# Changes to a nanobody designed against glycerol-3-phosphate dehydrogenase

The starting design is a 117-residue nanobody (VHH), modelled against a patch of helices and loops on NAD(P)H-dependent glycerol-3-phosphate dehydrogenase from Coriobacteriales. All structures and outcomes here come from computation, and none has been measured experimentally.

Starting design: DVQLVESGGGVVQPGGSLRLSCVASGYTVSNAFHGWYRQAPGKEREKVAHILSAGFIRYADSAKGRFTISRDESKNTVYLQMNSLRPEDTAAYYCRARIIENGELYWGQGTLVTVSS

Target, possibly a single domain of the enzyme: MKIAVIGAGSWGTAISGVAAVRAEDVVLWSHDEPVPAGINEHHTNPLYLTDYILPDNVRSTGDFHEALDGADGVIIVVPSPFIRSTIHAAASEFAPDVPVLVLTKGIEPGTGKLMTEVVEEEIGNPSRIAALSGPNHAEEICRGTLAAAVIASEHPGVVEFFKNLLISPNFRLYASSDVVGIETCGAVKNVIAIVCGIAAGSGYGDNTLALIMTRGLAEISRIVCARGGDPMT

Predicted structure:
Amino acid sequence: MKIAVIGAGSWGTAISGVAAVRAEDVVLWSHDEPVPAGINEHHTNPLYLTDYILPDNVRSTGDFHEALDGADGVIIVVPSPFIRSTIHAAASEFAPDVPVLVLTKGIEPGTGKLMTEVVEEEIGNPSRIAALSGPNHAEEICRGTLAAAVIASEHPGVVEFFKNLLISPNFRLYASSDVVGIETCGAVKNVIAIVCGIAAGSGYGDNTLALIMTRGLAEISRIVCARGGDPMT
Amino acid sequence: DVQLVESGGGVVQPGGSLRLSCVASGYTVSNAFHGWYRQAPGKEREKVAHILSAGFIRYADSAKGRFTISRDESKNTVYLQMNSLRPEDTAAYYCRARIIENGELYWGQGTLVTVSS
Repeated sequence: MKIAVIGAGSWGTAISGVAAVRAEDVVLWSHDEPVPAGINEHHTNPLYLTDYILPDNVRSTGDFHEALDGADGVIIVVPSPFIRSTIHAAASEFAPDVPVLVLTKGIEPGTGKLMTEVVEEEIGNPSRIAALSGPNHAEEICRGTLAAAVIASEHPGVVEFFKNLLISPNFRLYASSDVVGIETCGAVKNVIAIVCGIAAGSGYGDNTLALIMTRGLAEISRIVCARGGDPMT
Repeated sequence: DVQLVESGGGVVQPGGSLRLSCVASGYTVSNAFHGWYRQAPGKEREKVAHILSAGFIRYADSAKGRFTISRDESKNTVYLQMNSLRPEDTAAYYCRARIIENGELYWGQGTLVTVSS
């Protein structure tokens, strides 16, 4: 089976190595020119996770057709500001019913849409789309540190596929039917981290950061309920 | 020990049907990705179909609409139903399993299908 990974950052590089255990071929698409050469010639990403040696069945390309042609599954992990434009440019290369996993965290600027909503608008068919919410640091998977993630879709077949593709001894994967809750929690945590970073950089103290974090958890629950998700997600 | 045992091959006339069975032992069929492959004399082995999960099945163009891959967890068996058989379907047919837990790859010994009048 062939797996395409769209986005060659730290997460895209790490998840390619995880998928390579069970896939015959993994093709990592990158916008960054040095990445295909480094991966194809040296089995390393020169820009991200530079100490991680990728399996021999992982290759890289800057060409969407080469990445997506004949893919049996697609993992999307481009940064949230670029996800719509990237998937739009690639949309005609997606097979109509290919399973798609969205690892990208965040909310689309200007529209407020979740990452799975953006992907659905560009490629259609929500029954083939799942979201993953998991650890913040891709290095944990590569180093064999115990990590956990949730794969969410209302359609159990796509969840089963990606669980079976990505499971490893150190990476525990849990299923959920609550896509909105899982993705909303991921997006809101990212915003809270940015706000805390700005506050720390502006010289605010630990009490202010703790208040932001406490308020942020309360807002996550309220937003999840408002969007129709399960606040316990 | 993981083992895959194919059966159901034989000689059939053009337009006939066969059902291949791949009985798995040493693992549960729900815990592997499965495929059927074939190799005609003097040709390379090619994929015929695979089943990756309940909703994710793919067929080679030569098999699409004529062949059906399925699995039965109660019998720990993967099937290939072959309908409207043609002389060009004559090959040795192989079951393949990739074990989800450890990524290990296993092949069966094959079963021969001959389509001739």

Numbering runs sequentially along each chain and follows no antibody scheme. In the binder's CDR1, F33 rests against target M1, R22 and N164. In CDR2, L52 lies on target M1 and F161, while F56 covers target P99, G157, V158 and F161. Binder H50 meets target D72, and binder R58 forms a salt bridge with that aspartate and hydrogen bonds to the target backbone at G70 and A71.

In CDR3, R96 and R98 both pair with target E24. Binder R98 also hydrogen bonds to the backbone of target R22, which in turn bonds to the binder backbone at I100 and E101.

## L to I at position 52 and G to L at position 103

The variant with I52 and L103 ranks far lower than the starting design, and neither change is kept. Binder L52 originally lies on target M1 and F161, and G103 just grazes target V21 and R22. The variant cannot be placed reliably, so its contacts are unknown. Isoleucine branches closer to the backbone and may fit poorly, or the new leucine may crowd the target helix.

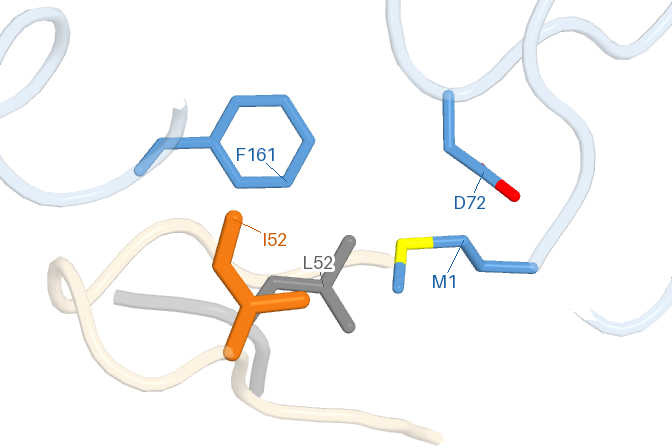
L to I at position 52, overlaid on the earlier pose, with the old side chain gray, the new one orange and target M1, D72 and F161 blue. Each close-up shows one of several predicted models, with close polar atoms joined by dashes; the text counts only contacts that most of the models share.

## S to P at position 53 and I to V at position 100

Together, P53 and V100 are predicted to be helpful, and this variant becomes the best design so far. Binder S53 only brushes target E160 and F161, whereas proline sits against target N164. V100 preserves the backbone hydrogen bond to target R22 and the contact with N164, and binder H50 gains a hydrogen bond to target D72. Proline may steady CDR2 while adding packing, although its share cannot be separated from that of valine.

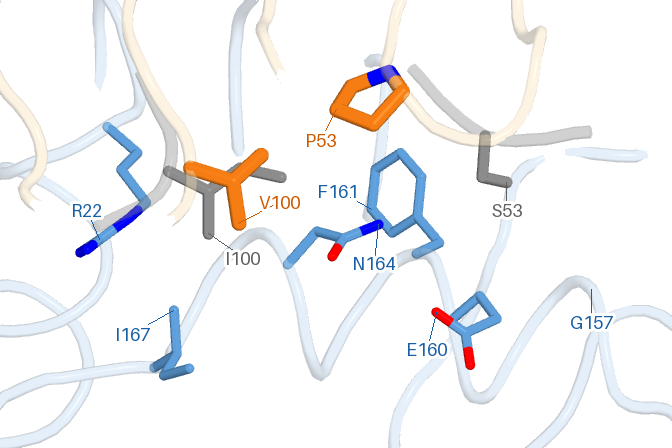
S to P at position 53 and I to V at position 100, with target R22, G157, E160, F161, N164 and I167.

## R to Y at position 58 and N to S at position 102

Introducing Y58 and S102 brings a large predicted loss, so both are dropped. In the best design so far, R58 lies against target G70, bonds to the backbone of A71 and pairs with D72, while binder N102 hardly reaches target R22. No dependable binding mode emerges for the variant. Tyrosine cannot replace the positive charge, which makes position 58 the likelier cause.

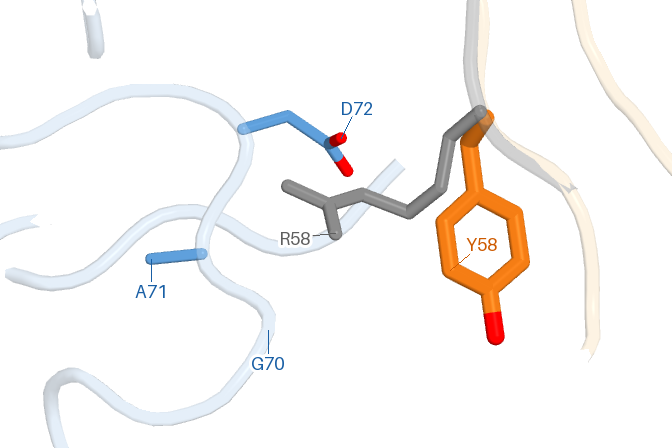
R to Y at position 58, overlaid on the earlier pose beside target G70, A71 and D72.

## R to N at position 58

Asparagine at position 58 is computed to be strongly unfavorable on its own and is discarded. The model no longer settles on a placement. Asparagine can donate hydrogen bonds, but it is neutral and probably too short to span target A71 and D72 as arginine does. This single change indicates that polarity alone is not enough here.

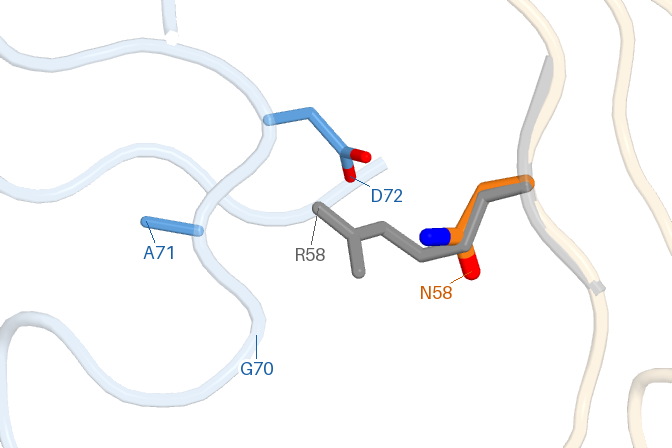
R to N at position 58, overlaid on the earlier pose beside target G70, A71 and D72.

## R to G at position 96 and G to I at position 103

With G96 and I103, the binder is predicted to bind far more weakly, and the best design so far stands. Glycine removes the side chain that rests on target E24, while isoleucine adds a branched group near target V21 and R22. Lost contact and crowding are both plausible, but the variant's position is too uncertain to tell them apart.

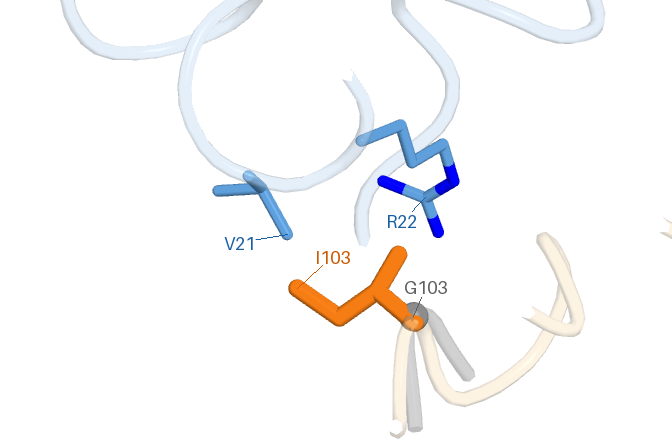
G to I at position 103, overlaid on the earlier pose near target V21 and R22.

## F to V at position 56 and R to A at position 96

The combination of V56 and A96 is predicted to be very harmful and is not retained. Beforehand, binder F56 lies against target P99 and F161, and binder R96 against target E24. Afterwards there is no reliable complex. Valine probably cannot cover the same nonpolar surface as an aromatic ring, and alanine has neither the reach nor the charge of arginine.

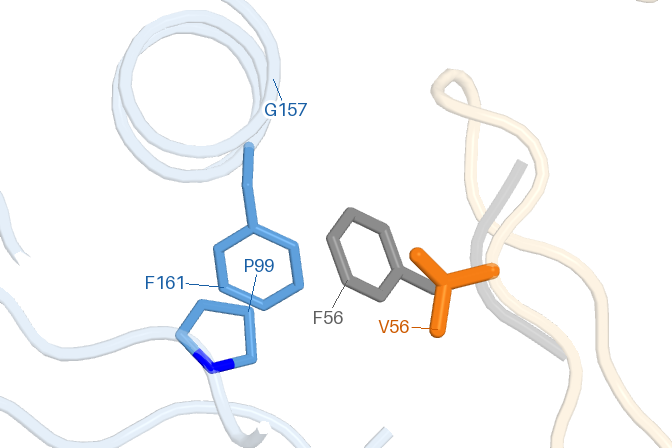
F to V at position 56, overlaid on the earlier pose with target P99, G157 and F161.

## P to A at position 53 and G to L at position 103

The variant carrying A53 and L103 ranks far lower and is set aside. It gives up the proline that contacts target N164, puts leucine near target V21 and R22, and has no well-defined placement. A bulky residue at position 103 again accompanies a large loss, which suggests limited room, though each case includes another change.

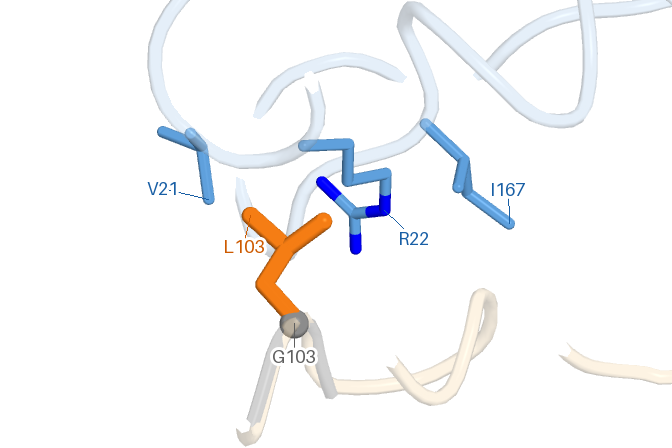
G to L at position 103, overlaid on the earlier pose with target V21, R22 and I167.

## A to G at position 54

Glycine at position 54 gives a predicted gain and is carried forward with P53 and V100. Alanine presses on target E160, whereas glycine only skims target G157, E160 and F161. Elsewhere, binder F56 regains contact with target V158, and binder R96 and R98 recover their salt bridges to target E24. Binder Y37 and K47 lose their polar links to that glutamate, and H50 loses contact with target M1. Removing the methyl group may let the neighboring loops seat better.

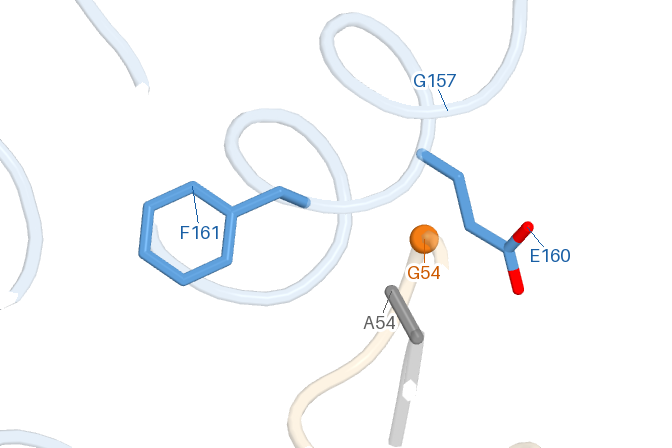
A to G at position 54, with target G157, E160 and F161.

## H to N at position 50 and G to Y at position 54

The pairing of N50 and Y54 is computed to be highly unfavorable, and neither is adopted. Binder H50 both touches and hydrogen bonds to target D72, while G54 sits close to the helix bearing target E160. The variant cannot be positioned with confidence. Asparagine may fall short of the aspartate, and tyrosine may be too large for a site where glycine outranks even alanine.

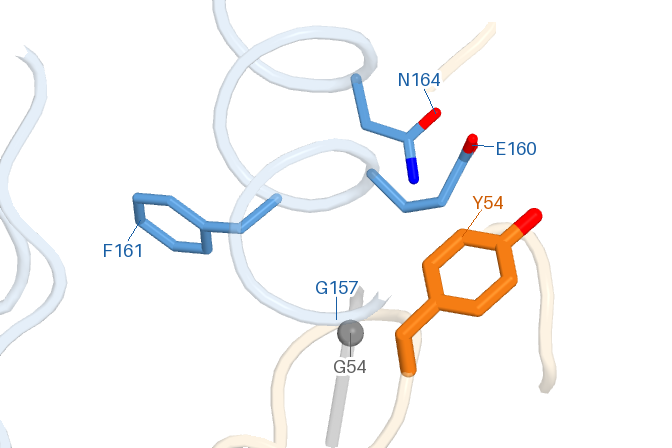
G to Y at position 54, with target G157, E160, F161 and N164.

## S to D at position 30 and R to Y at position 98

A large predicted loss follows from D30 and Y98, leaving the best design so far unchanged. Binder R98 lies along target R22, bonds to its backbone and pairs with target E24, while binder S30 is at the fringe near target E160. The new contacts are undetermined. Tyrosine cannot form the salt bridge, and aspartate might be repelled by E160, so both changes could worsen the charge match.

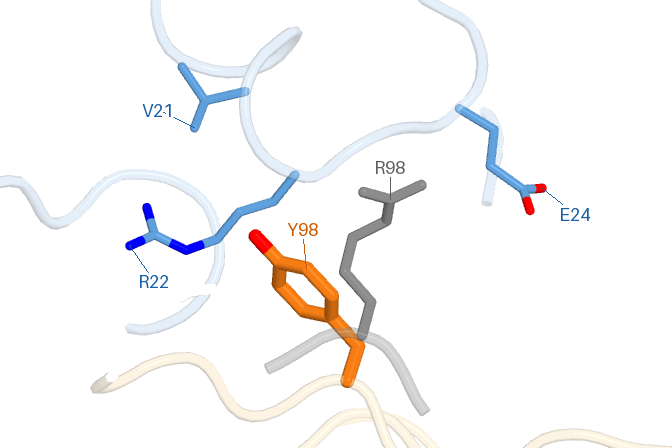
R to Y at position 98, with target V21, R22 and E24.

## H to Y at position 50 and L to K at position 52

The binder with Y50 and K52 is predicted to bind much more weakly and is not taken further. It finds no convincing position on the target. Tyrosine may be too long to reproduce histidine's hydrogen bond to target D72. Lysine would bring a charge against target M1 and F161, nonpolar side chains that should suit leucine better.

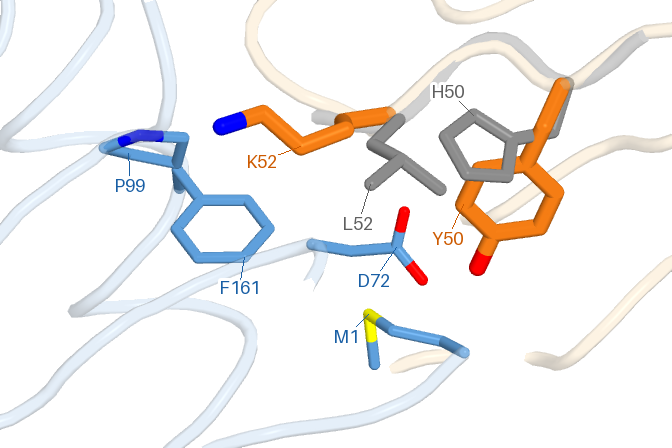
H to Y at position 50 and L to K at position 52, overlaid on the earlier pose with target M1, D72, P99 and F161.

## E to R at position 101 and G to A at position 103

The variant with R101 and A103 ranks higher and becomes the best design so far. Residue 101 makes only glancing contact with target R22 before and after, but A103 now rests against that arginine. Packing also appears between binder F33 and target L165, binder P53 and target E160, and binder R58 and target D72. A methyl group may fill a space too small for leucine or isoleucine. The charge reversal could also help near this acidic site, and neither change is tested alone.

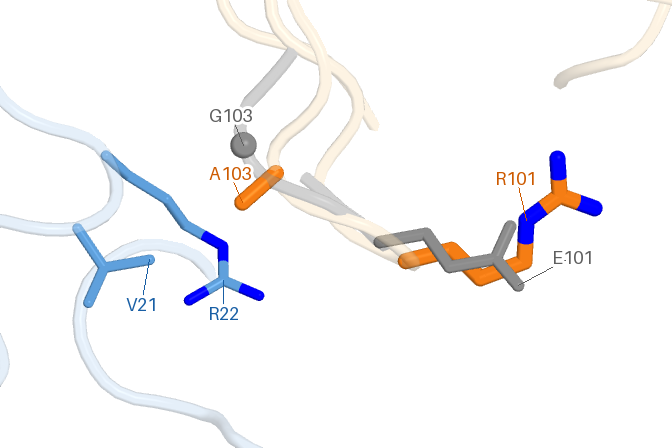
E to R at position 101 and G to A at position 103, with target V21 and R22.

## F to M at position 33 and R to W at position 98

Jointly, M33 and W98 are predicted to be very harmful, and both are rejected. The binder shifts on the target. M33 touches target M1 and D72, giving up phenylalanine's contacts with R22, N164 and L165. W98 spreads over target M1, R22, A23 and E24 and keeps the hydrogen bond to the R22 backbone, but the salt bridge is gone.

Binder L52 moves from target M1 to D72, while binder H50 and P53 lose their packing on target D72 and E160, respectively. The broad tryptophan contact apparently does not make up for the lost charge pair and the displaced CDR2.

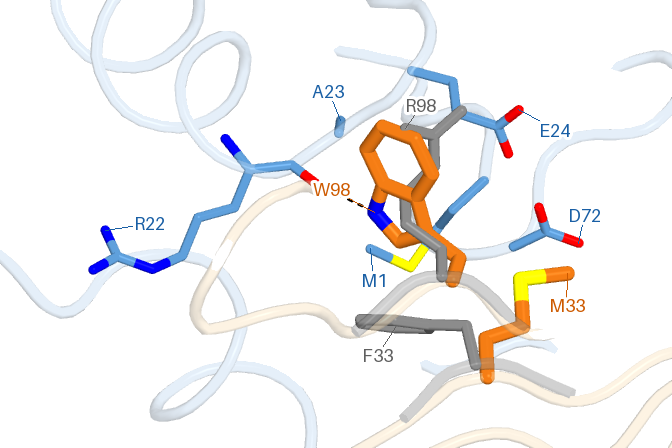
F to M at position 33 and R to W at position 98, with the earlier binder overlaid on the new pose beside target M1, R22, A23, E24 and D72.

## L to N at position 52 and R to N at position 98

Asparagines at positions 52 and 98 are computed to be strongly unfavorable and are not kept. The modelled complex is too uncertain to inspect. One change puts a polar amide where leucine meets target M1 and F161, and the other removes the long, charged side chain linking target R22 and E24. Either could account for the loss.

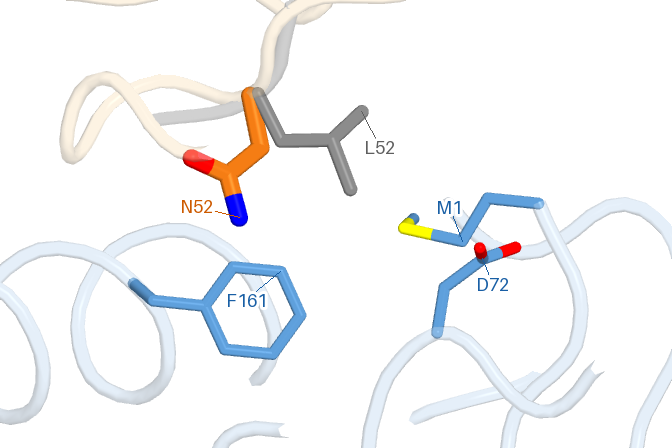
L to N at position 52, overlaid on the earlier pose with target M1, D72 and F161.

## G to T at position 54

Threonine at position 54 ranks far lower, so glycine stays. The binder adopts a different orientation, in which T54 contacts target R22 instead of lying near G157, E160 and F161. A branched side chain probably does not fit the original arrangement. That reading agrees with the preference for glycine over alanine and with the loss in the variant containing Y54.

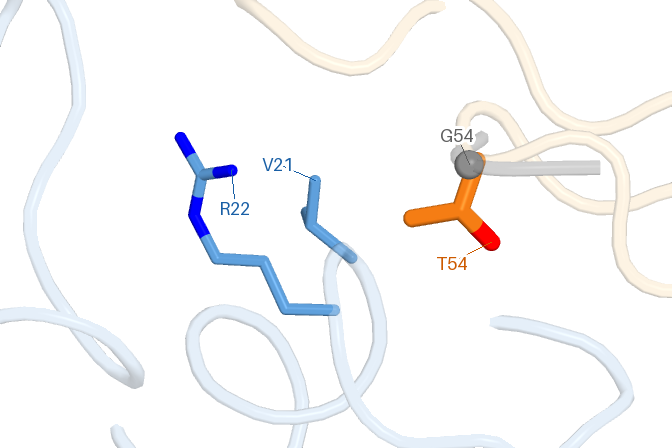
G to T at position 54, with the earlier binder overlaid on the new pose beside target V21 and R22.

## A to G at position 32 and I to L at position 99

With G32 and L99, the binder is predicted to bind more tightly, and both changes are kept. Residue 32 has no consistent target contact in either form, and residue 99 remains at the edge of target R22. Binder F33 loses its contact with target L165. The contacts do not explain this gain.

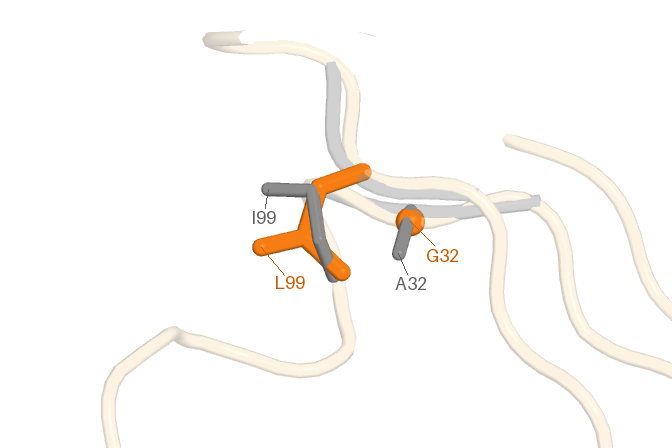
A to G at position 32 and I to L at position 99, with no target residue near enough to draw.

## The final design and what the target wants

The variant that adds G32 and L99 to P53, G54, V100, R101 and A103 is the best overall. It ranks far higher than the starting design, and its interface is predicted with confidence.

Final design: DVQLVESGGGVVQPGGSLRLSCVASGYTVSNGFHGWYRQAPGKEREKVAHILPGGFIRYADSAKGRFTISRDESKNTVYLQMNSLRPEDTAAYYCRARLVRNAELYWGQGTLVTVSS

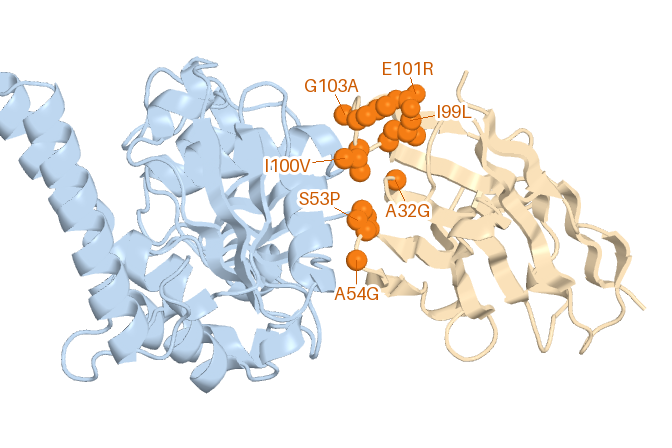
The whole final complex, with the target pale blue, the binder pale orange and side chains that differ from the start as orange spheres.

The predictions favor a binder that combines nonpolar packing with positive charges facing target D72 and E24. Arginine at binder position 58 has the clearest support, since replacing it alone brings a large predicted loss. Binder H50 adds a hydrogen bond to target D72, and R96 and R98 pair with target E24. Binder F33, L52 and F56 supply aromatic and aliphatic cover for the surface around target M1, P99, F161 and N164. Apart from R58, these residues are changed only in paired variants, so their individual importance is inferred.

Around this core, the predictions favor compact binder residues: glycine at 54, proline at 53 against target E160 and N164, alanine at 103 against target V21 and R22, and valine at 100 with its backbone bonded to R22. They disfavor removing the interface arginines, placing polar or charged groups at position 52, trading away the aromatic rings at 33 and 56, and putting large or branched side chains at 54 or 103.